Scientist: An arginine on a surface loop marks this site, on a histidine triad (HIT) family protein from Bacillaceae. Our binder is a nanobody, and numbering runs sequentially along each chain.

Target: MNNSCIFCSVTKGDIPSNTIMENDWTKSFLDIRPINPGHTLVIPKMHVNSIHDLNEENYLRLMESVRQISSILHEKFTPRKVGIAIAGFDIEHLHIHVVPMYRYHDITSEKYLTGTILEADPNSLKEIEEFIKSE

Starting nanobody: QVQLVESGGGLVQPGGSLRLSCAASGFPVIVPDMYWVRQAPGKGPEWLSHMNFFTSSKKYTDSVKGRFTISRDNAKNTLYLQMNSLKPDDTAVYYCVAEGLYDDEPDYWGQGTQVTVSS

The two are predicted to dock like this:
């Protein structure tokens, strides 16, 4: 396992996160540079870089977590659609973006594609986490 | 139904201060992006300040930077504009604006509150 990988550290609990869902195989947590409220990263706990590096079983486990997160975000944020993307090169640990979308270009916007989305306020992320977990 | 209600305008002497409030209700999500806009007599609208709830990012036009401060109280669903060092040129109707969340949804405007800066 890669000790210098920031997402491996997140899965071990060495780096705090706004965790939405966690099981034996995956961890789902809020992105600190969210496109919209509820923008969540779903990652495998094992260190792989690309989706094709997963065997079938681990692929299905990851994608089931994505489906569950999509359902949660749809219920909580009433988006027009939940967008799903694998796009980033900056961290070489597979992470799937699951994004509540309200505008057609939310996940294809210039800001997202150029990496100019601002870092969220930690208090705002905590409020979003609590909202997602509330009954 | 989205509603924005401004208050806190009035008459003030140059160099004085006012605090404008905008009570917001009827939004289906936690907090939209919010703006303060002013319109002086015979002039077009001037977009003064923008607040993004999520990043707590605050932006200001050059004419008010350093003098005006935008803030929000999420518990009260209220946006504020603290206006210090007021000048006669700040005389205008001030509007609170909430960005429509969906791409086919228009921006929402309050009724405006009059600010008059005069000796």
């Amino acid at each position: 396992m890669n000790n210098s990988c920031i997402f491996c550290s997140v899965t071990k609990g060495d780096i705090p996160s706004n965790t939405i869902m966690e099981n034996d195989w995956t961890k789902s947590f809020l992105d600190i540079r969210p496109i919209n409220p509820g923008h969540t990263l779903v990652i495998p706990k094992m260190h792989v870089n690309s989706i094709h590096d997963l065997n079938e079983e681990n692929y299905l486990r990851l994608m089931e977590s994505v489906r569950q997160i999509s359902s949660i975000l749809h219920e909580k944020f009433t988006p027009r659609k939940v967008g799903i993307a694998i796009a980033g090169f900056d961290i070489e640990h597979l992470h799937i973006h699951v994004v509540p979308m309200y505008r057609y270009h939310d996940i294809t916007s210039e800001k997202y594609l150029t990496g100019t989305i601002l870092e969220a306020d930690p208090n705002s992320l905590k409020e979003i986490e609590e909202f997602i977990k509330s009954e | 139904q989205v509603q924005l209600v401004e208050s806190g305008g009035g008459l003030v002497q140059p160099g004085g201060s006012l605090r404008l409030s905008c009570a917001a209700s009827g939004f289906p999500v936690i907090v939209p992006d919010m703006y303060w806009v002013r319109q002086a007599p015979g002039k077009g609208p001037e977009w003064l300040s923008h607040m993004n709830f999520f990043t707590s990012s605050k932006k200001y036009t050059d004419s008010v930077k350093g003098r005006f401060t935008i803030s929000r109280d999420n518990a009260k669903n209220t946006l504020y504009l603290q206006m210090n060092s007021l000048k006669p040129d700040d005389t205008a109707v001030y509007y609170c604006v909430a960005e429509g969340l969906y791409d086919d949804e228009p921006d929402y405007w309050g009724q405006g509150t009059q600010v008059t800066v005069s000796s």

How do they meet?

Colleague: Every structure and binding effect here is computed, not measured. The binder's CDR3 lies against the target's Arg103, Arg80 and Tyr102. Its CDR2 reaches the target's Pro34 to Pro37 loop and the helix carrying Ser124.

Scientist: The first candidate combines E99D and L101Y. Does its predicted binding retain, exceed or fall short of the start's?

Colleague: It falls short. The binder's Glu99 had a salt bridge to target Arg103, and its Leu101 rested on target Tyr102. A shorter acid may not reach, or a larger ring may not fit, but no reliable pose emerges to tell us.

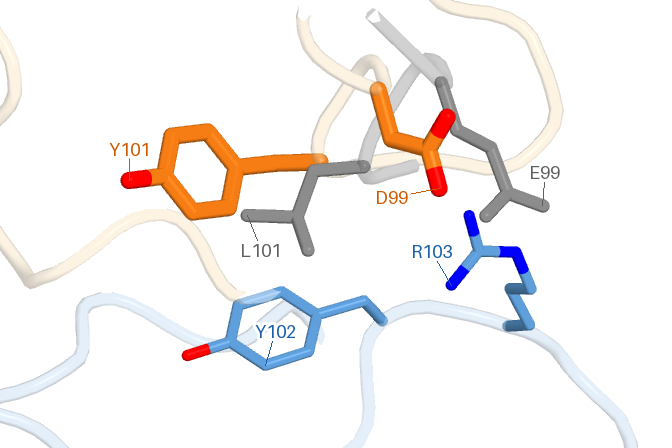
L101Y and E99D near target Tyr102 and Arg103, with old side chains gray, new ones orange and target residues blue. Each close-up shows one of several predicted models, with close polar atoms joined by dashes; the text counts only contacts that most of the models share.

Scientist: Is F54T with D103I predicted to be deleterious?

Colleague: Yes, severely. The binder's Phe54 covered target Pro34, Asn36, Pro37 and Ile128, while its Asp103 paired with target Arg80 and hydrogen-bonded to the backbone of target Tyr104. Threonine offers less nonpolar surface, and isoleucine has no polar side chain. Either could matter, and the pose is uncertain.

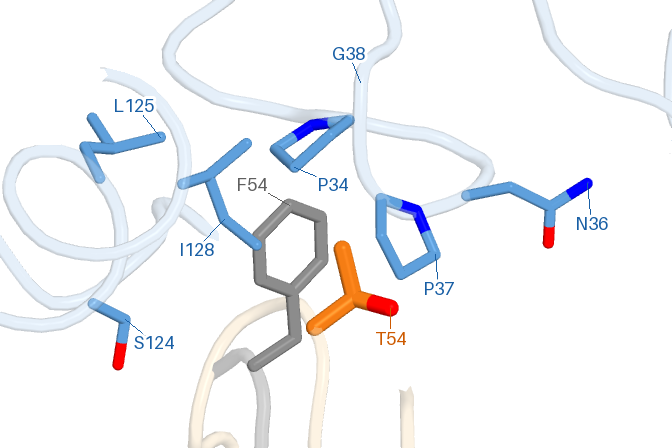
F54T beside target Pro34, Asn36, Pro37 and Ile128.

Scientist: How would you rate I30L with D103Y?

Colleague: Harmful, the prediction says. The binder's Ile30 only grazed target Ile128, so I suspect the loss of its well-connected Asp103. With both edits present and no dependable pose, that remains an inference.

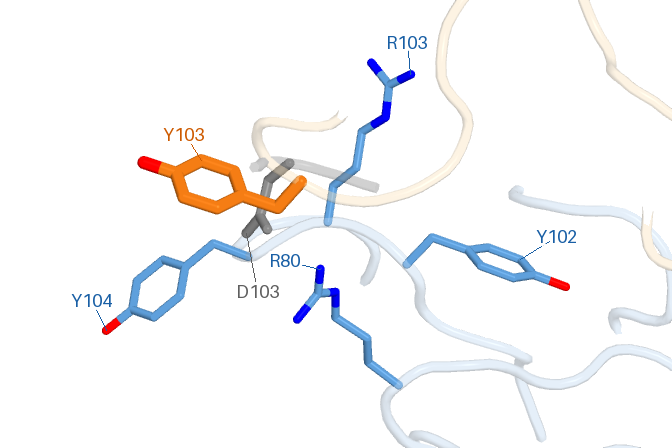
D103Y beside target Arg80, Tyr102, Arg103 and Tyr104.

Scientist: True or false: S56P with Y102N is predicted to bind less tightly than the running best.

Colleague: True, much less. The binder's Ser56 touched target Asp121, and its Tyr102 lay against target Arg80 and Tyr102 while hydrogen-bonding to the Thr78 backbone. Proline restricts a loop and asparagine removes an aromatic ring, though the new arrangement is unresolved.

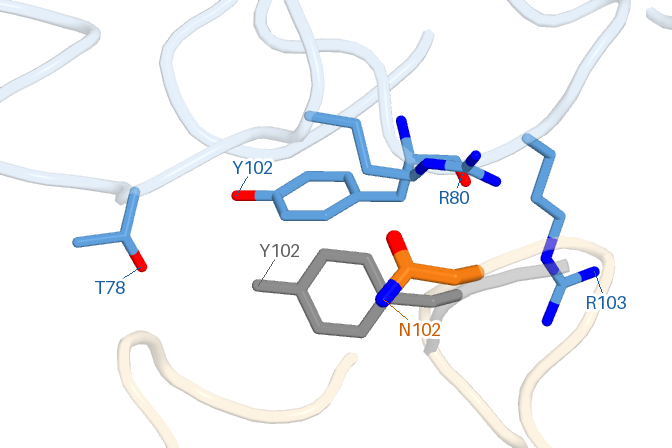
Y102N near target Thr78, Arg80, Tyr102 and Arg103.

Scientist: Where does F54L with D104Q stand against the running best?

Colleague: It far exceeds its predicted binding, so both edits carry forward. The binder's Leu54 keeps target Pro34, Asn36 and Pro37 but releases Ile128, and its Gln104 gives up the salt bridge to target Arg80. In CDR1, Pro28 now meets target Phe131 and Val31 meets target Tyr102. Perhaps the binder settles differently, since the edited residues' own contacts don't explain the gain.

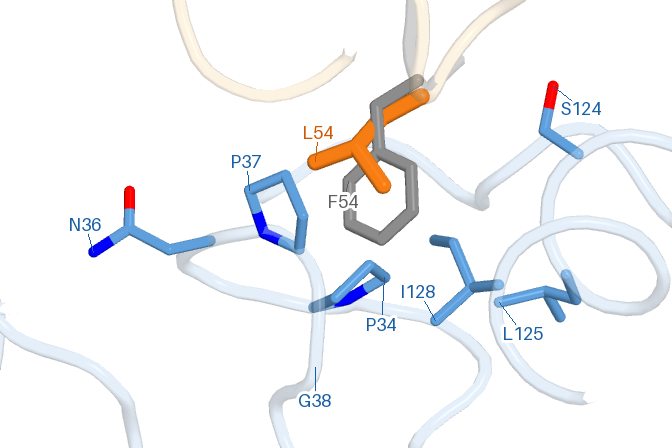
F54L beside target Pro34, Asn36, Pro37 and Ile128.

Scientist: Are L54P, S57D and Y102H together deleterious in the model?

Colleague: No, they are advantageous, and this becomes the running best. The binder's Pro54 leaves the Pro34 loop for target Ala120 and gains a backbone hydrogen bond to Ser124. Its His102 trades target Thr78 and Arg80 for a hydrogen bond to the target's Tyr102 backbone, while its Asp57 makes no lasting contact. CDR1 gains target Phe77, Glu127 and Ile128. No single edit can take the credit.

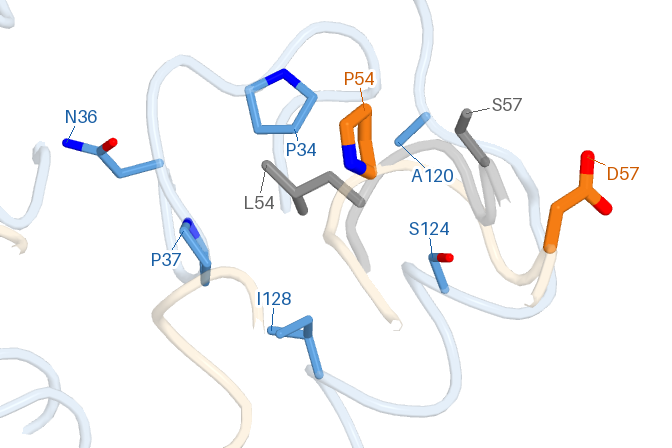
L54P and S57D with target Pro34, Pro37, Ala120 and Ser124.

Scientist: Rate F27T, V31I and D103M as a set.

Colleague: Very harmful to predicted binding. The binder's Phe27 merely brushed target Thr78, but its Val31 sat against target Phe77 and Tyr102, where extra bulk may crowd. Methionine also cannot replace the hydrogen bond from binder Asp103 to the target's Tyr104 backbone. The pose is too doubtful to assign blame.

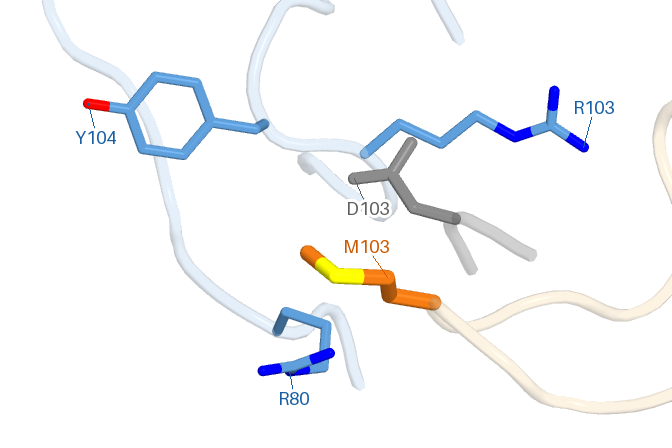
D103M near target Arg80, Arg103 and Tyr104.

Scientist: True or false: P28G with P54E weakens predicted binding.

Colleague: True, greatly. The binder's Pro28 rested on target Phe77 and Phe131, and its Pro54 on target Ala120. Removing both prolines may loosen the loops, and glutamate brings charge to a nonpolar contact. No convincing pose is available to test either idea.

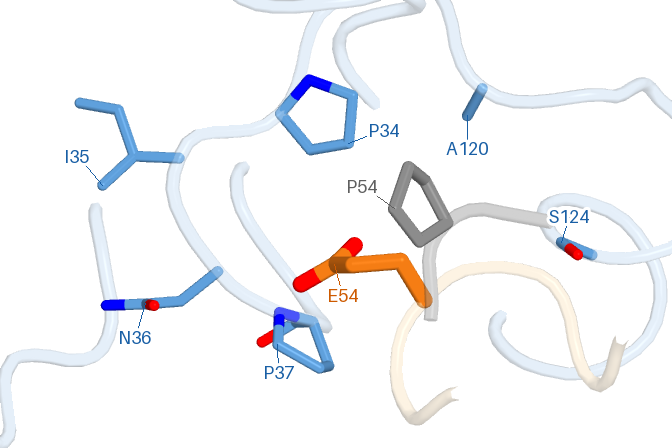
P54E, laid onto the earlier design's pose, near target Pro34 to Pro37, Ala120 and Ser124.

Scientist: Does P28S with D103W match, beat or trail the running best?

Colleague: It trails far behind in predicted binding. The binder's Ser28 keeps target Phe131 but loses Phe77, and its Trp103 holds neither target Arg103 nor Tyr104. A nonpolar ring and a small hydrogen-bonding acid seem better suited to those respective spots.

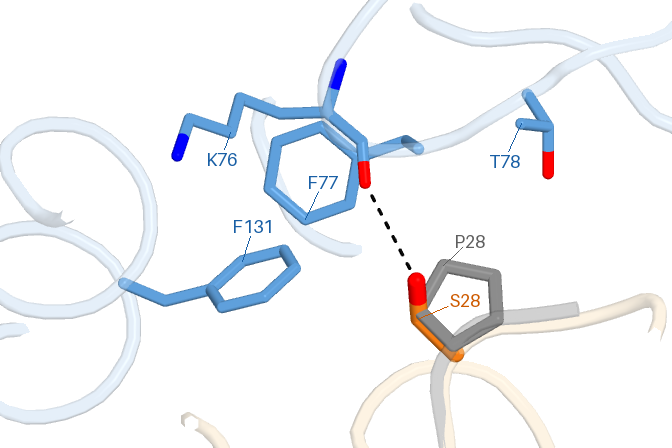
P28S beside target Lys76, Phe77, Thr78 and Phe131.

Scientist: Is the combination of G26P, F53L and T55V expected to hurt?

Colleague: Yes, badly. The binder's Phe53 by now spanned target Pro34, Asn36, Pro37, Ser124 and Ile128, and leucine may cover less of that. Its Thr55 made a backbone hydrogen bond to target Ser124. Its Gly26 had no regular contact, though proline there could distort CDR1. With no trustworthy pose, the cause stays open.

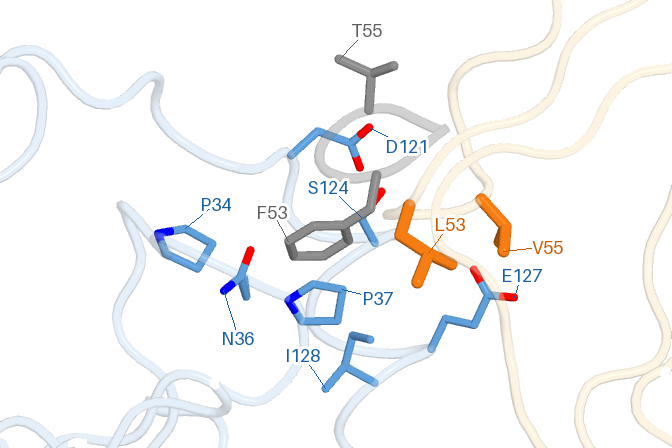
F53L and T55V, laid onto the earlier design's pose, near target Pro34, Pro37, Ser124 and Ile128.

Scientist: What is your rating of T55S with H102Y?

Colleague: Neutral, most likely, by the prediction, so the running best stays. The binder's Ser55 loses the hydrogen bond to target Ser124. Its restored Tyr102 touches target Arg80 and Tyr102 but lacks histidine's bond to the backbone. Either ring seems acceptable, unless the edits offset each other.

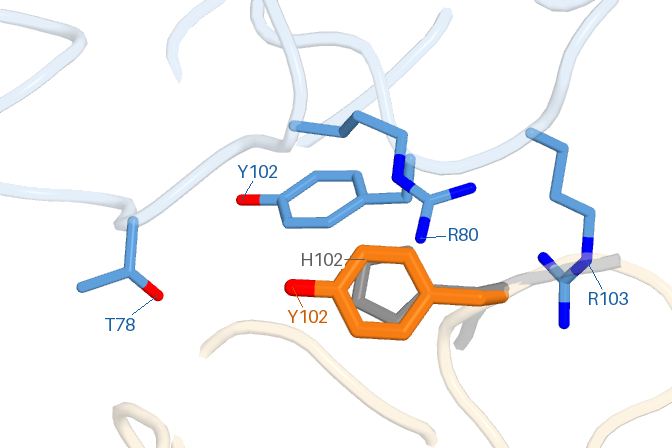
H102Y near target Thr78, Arg80, Tyr102 and Arg103.

Scientist: True or false: V31L with S56H is modelled to bind less tightly.

Colleague: True, by a wide margin. The binder's Leu31 swaps target Tyr102 for Pro37, and its Pro28 loses target Phe77. Its His56 still hydrogen-bonds to target Ser124 but loses serine's bonds to Asp121. Both positions may favor small side chains.

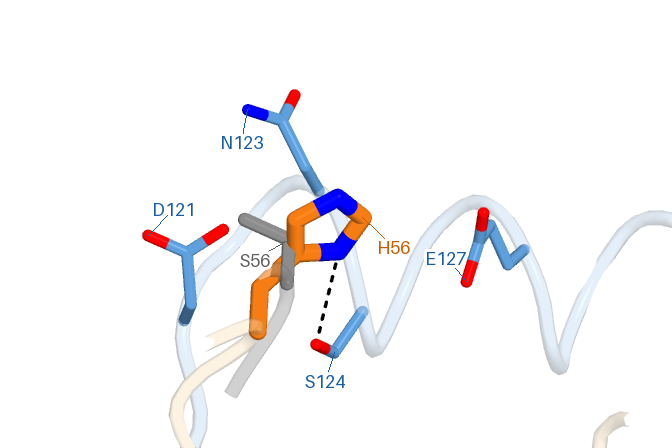
S56H beside target Asp121, Asn123, Ser124 and Glu127.

Scientist: Does P28I with I30L retain, exceed or fall short of the running best's predicted binding?

Colleague: It falls short. The binder's Leu30 keeps target Glu127, Ile128 and Phe131, but its Ile28 loses target Phe77, as serine did. Its Pro54 also slips off target Ala120. Nonpolar character alone may not replace proline's shape at position 28.

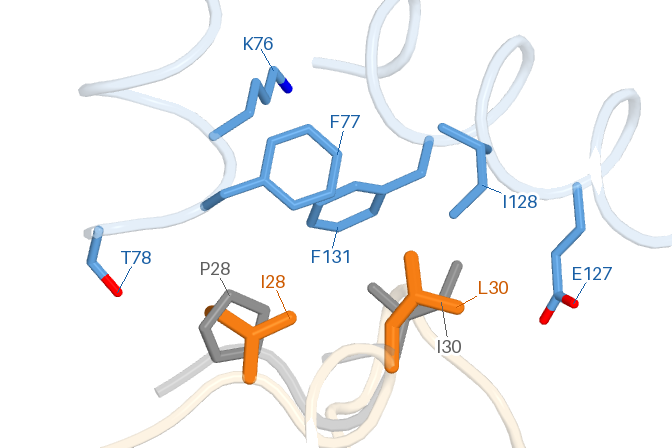
I30L and P28I near target Phe77, Glu127, Ile128 and Phe131.

Scientist: Is F53K with P54L deleterious to predicted binding?

Colleague: No, it is advantageous, and it becomes the running best. The binder's Lys53 keeps only target Pro37, while its Leu54 spreads across target Pro34, Ile35, Asn36 and Pro37. Its Ser56 gains a hydrogen bond to the target's Ser124 backbone, although its Leu101 lets go of the target. Leucine appears to take over the patch phenylalanine vacates, so the edits may depend on each other.

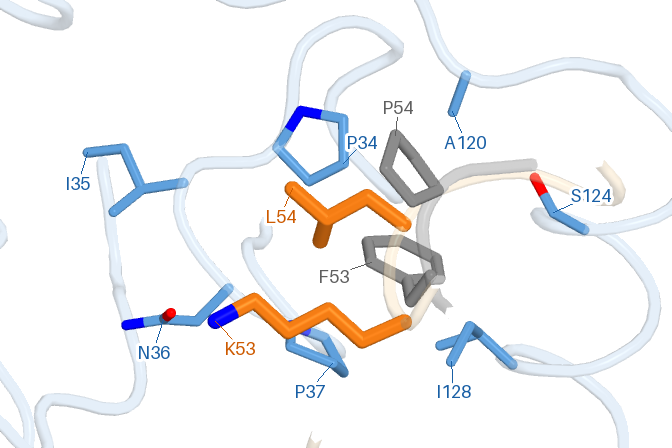
P54L and F53K beside target Pro34 to Pro37, Ala120 and Ser124.

Scientist: How do you rate T55D with D103I?

Colleague: Very harmful, as computed. The binder's Ile103 hardly reaches target Arg103 and loses the bond to the Tyr104 backbone. Its Asp55, about as loosely engaged as threonine was, puts an acid near target Asp121, where repulsion is plausible. The new hydrogen bond from binder Ser56 disappears too.

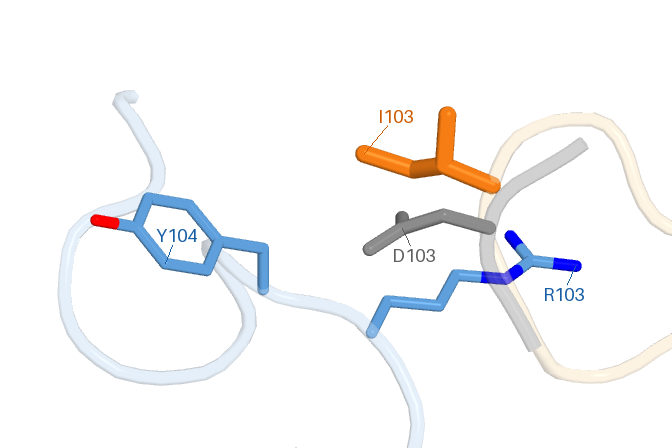
D103I beside target Arg103 and Tyr104.

Scientist: True or false: L54F with E99D has weaker predicted binding than the running best.

Colleague: True. The binder's Phe54 covers the same loop as leucine, but its backbone bond moves from target Ser124 to Asp121. Binder Ser56 loses its bond to the Ser124 backbone, and binder His102 no longer packs against target Tyr102. Either acid at binder position 99 only skims target Arg103, so the larger ring may be shifting the fit.

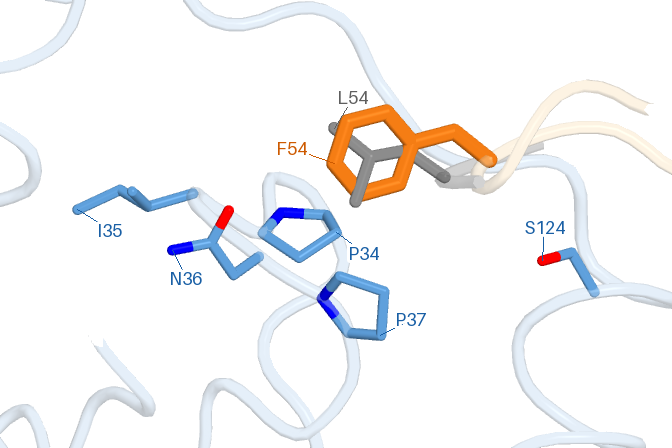
L54F against target Pro34 to Pro37 and Ser124.

Scientist: Which design comes out best overall?

Colleague: The one with F53K, F54L, S57D, Y102H and D104Q. It is predicted to bind far better than the start, with a confidently modelled interface.

Final nanobody: QVQLVESGGGLVQPGGSLRLSCAASGFPVIVPDMYWVRQAPGKGPEWLSHMNKLTSDKKYTDSVKGRFTISRDNAKNTLYLQMNSLKPDDTAVYYCVAEGLHDQEPDYWGQGTQVTVSS

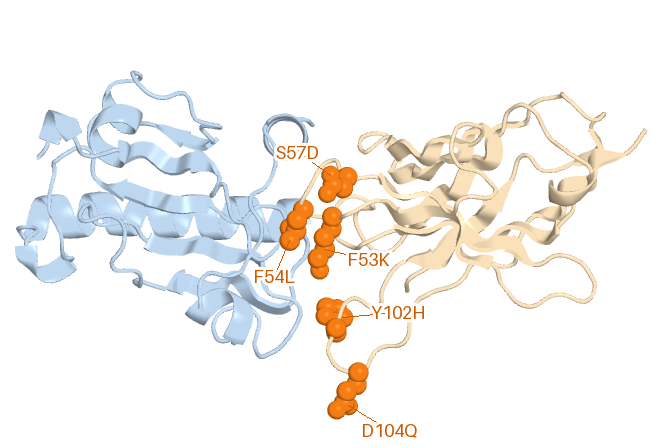
The final complex, with the target pale blue, the binder pale orange and side chains that differ from the start as orange spheres.

Scientist: So what does this target want from a binder?

Colleague: The predictions favor compact nonpolar side chains on two patches. The binder's Pro28, Ile30 and Val31 cover the one around target Phe77, Ile128 and Phe131. Its Leu54, with Lys53 alongside, covers target Pro34 to Pro37.

Polar contacts surround these. A small Ser56 on the binder hydrogen-bonds to target Asp121 and Ser124, and framework Arg72 and Asn74 engage target Glu127. In CDR3, the predictions favor histidine or tyrosine at 102 against target Tyr102, Gly100 bonding through its backbone to target Arg103, and Asp103 reaching the target's Tyr104 backbone. A salt bridge to target Arg80 appears dispensable.

They disfavor replacing the binder's Pro28 or Asp103, enlarging its Val31 or Ser56, and putting a polar side chain at 54. Every such candidate fares worse, but each carries other edits too, so these cautions are inferences.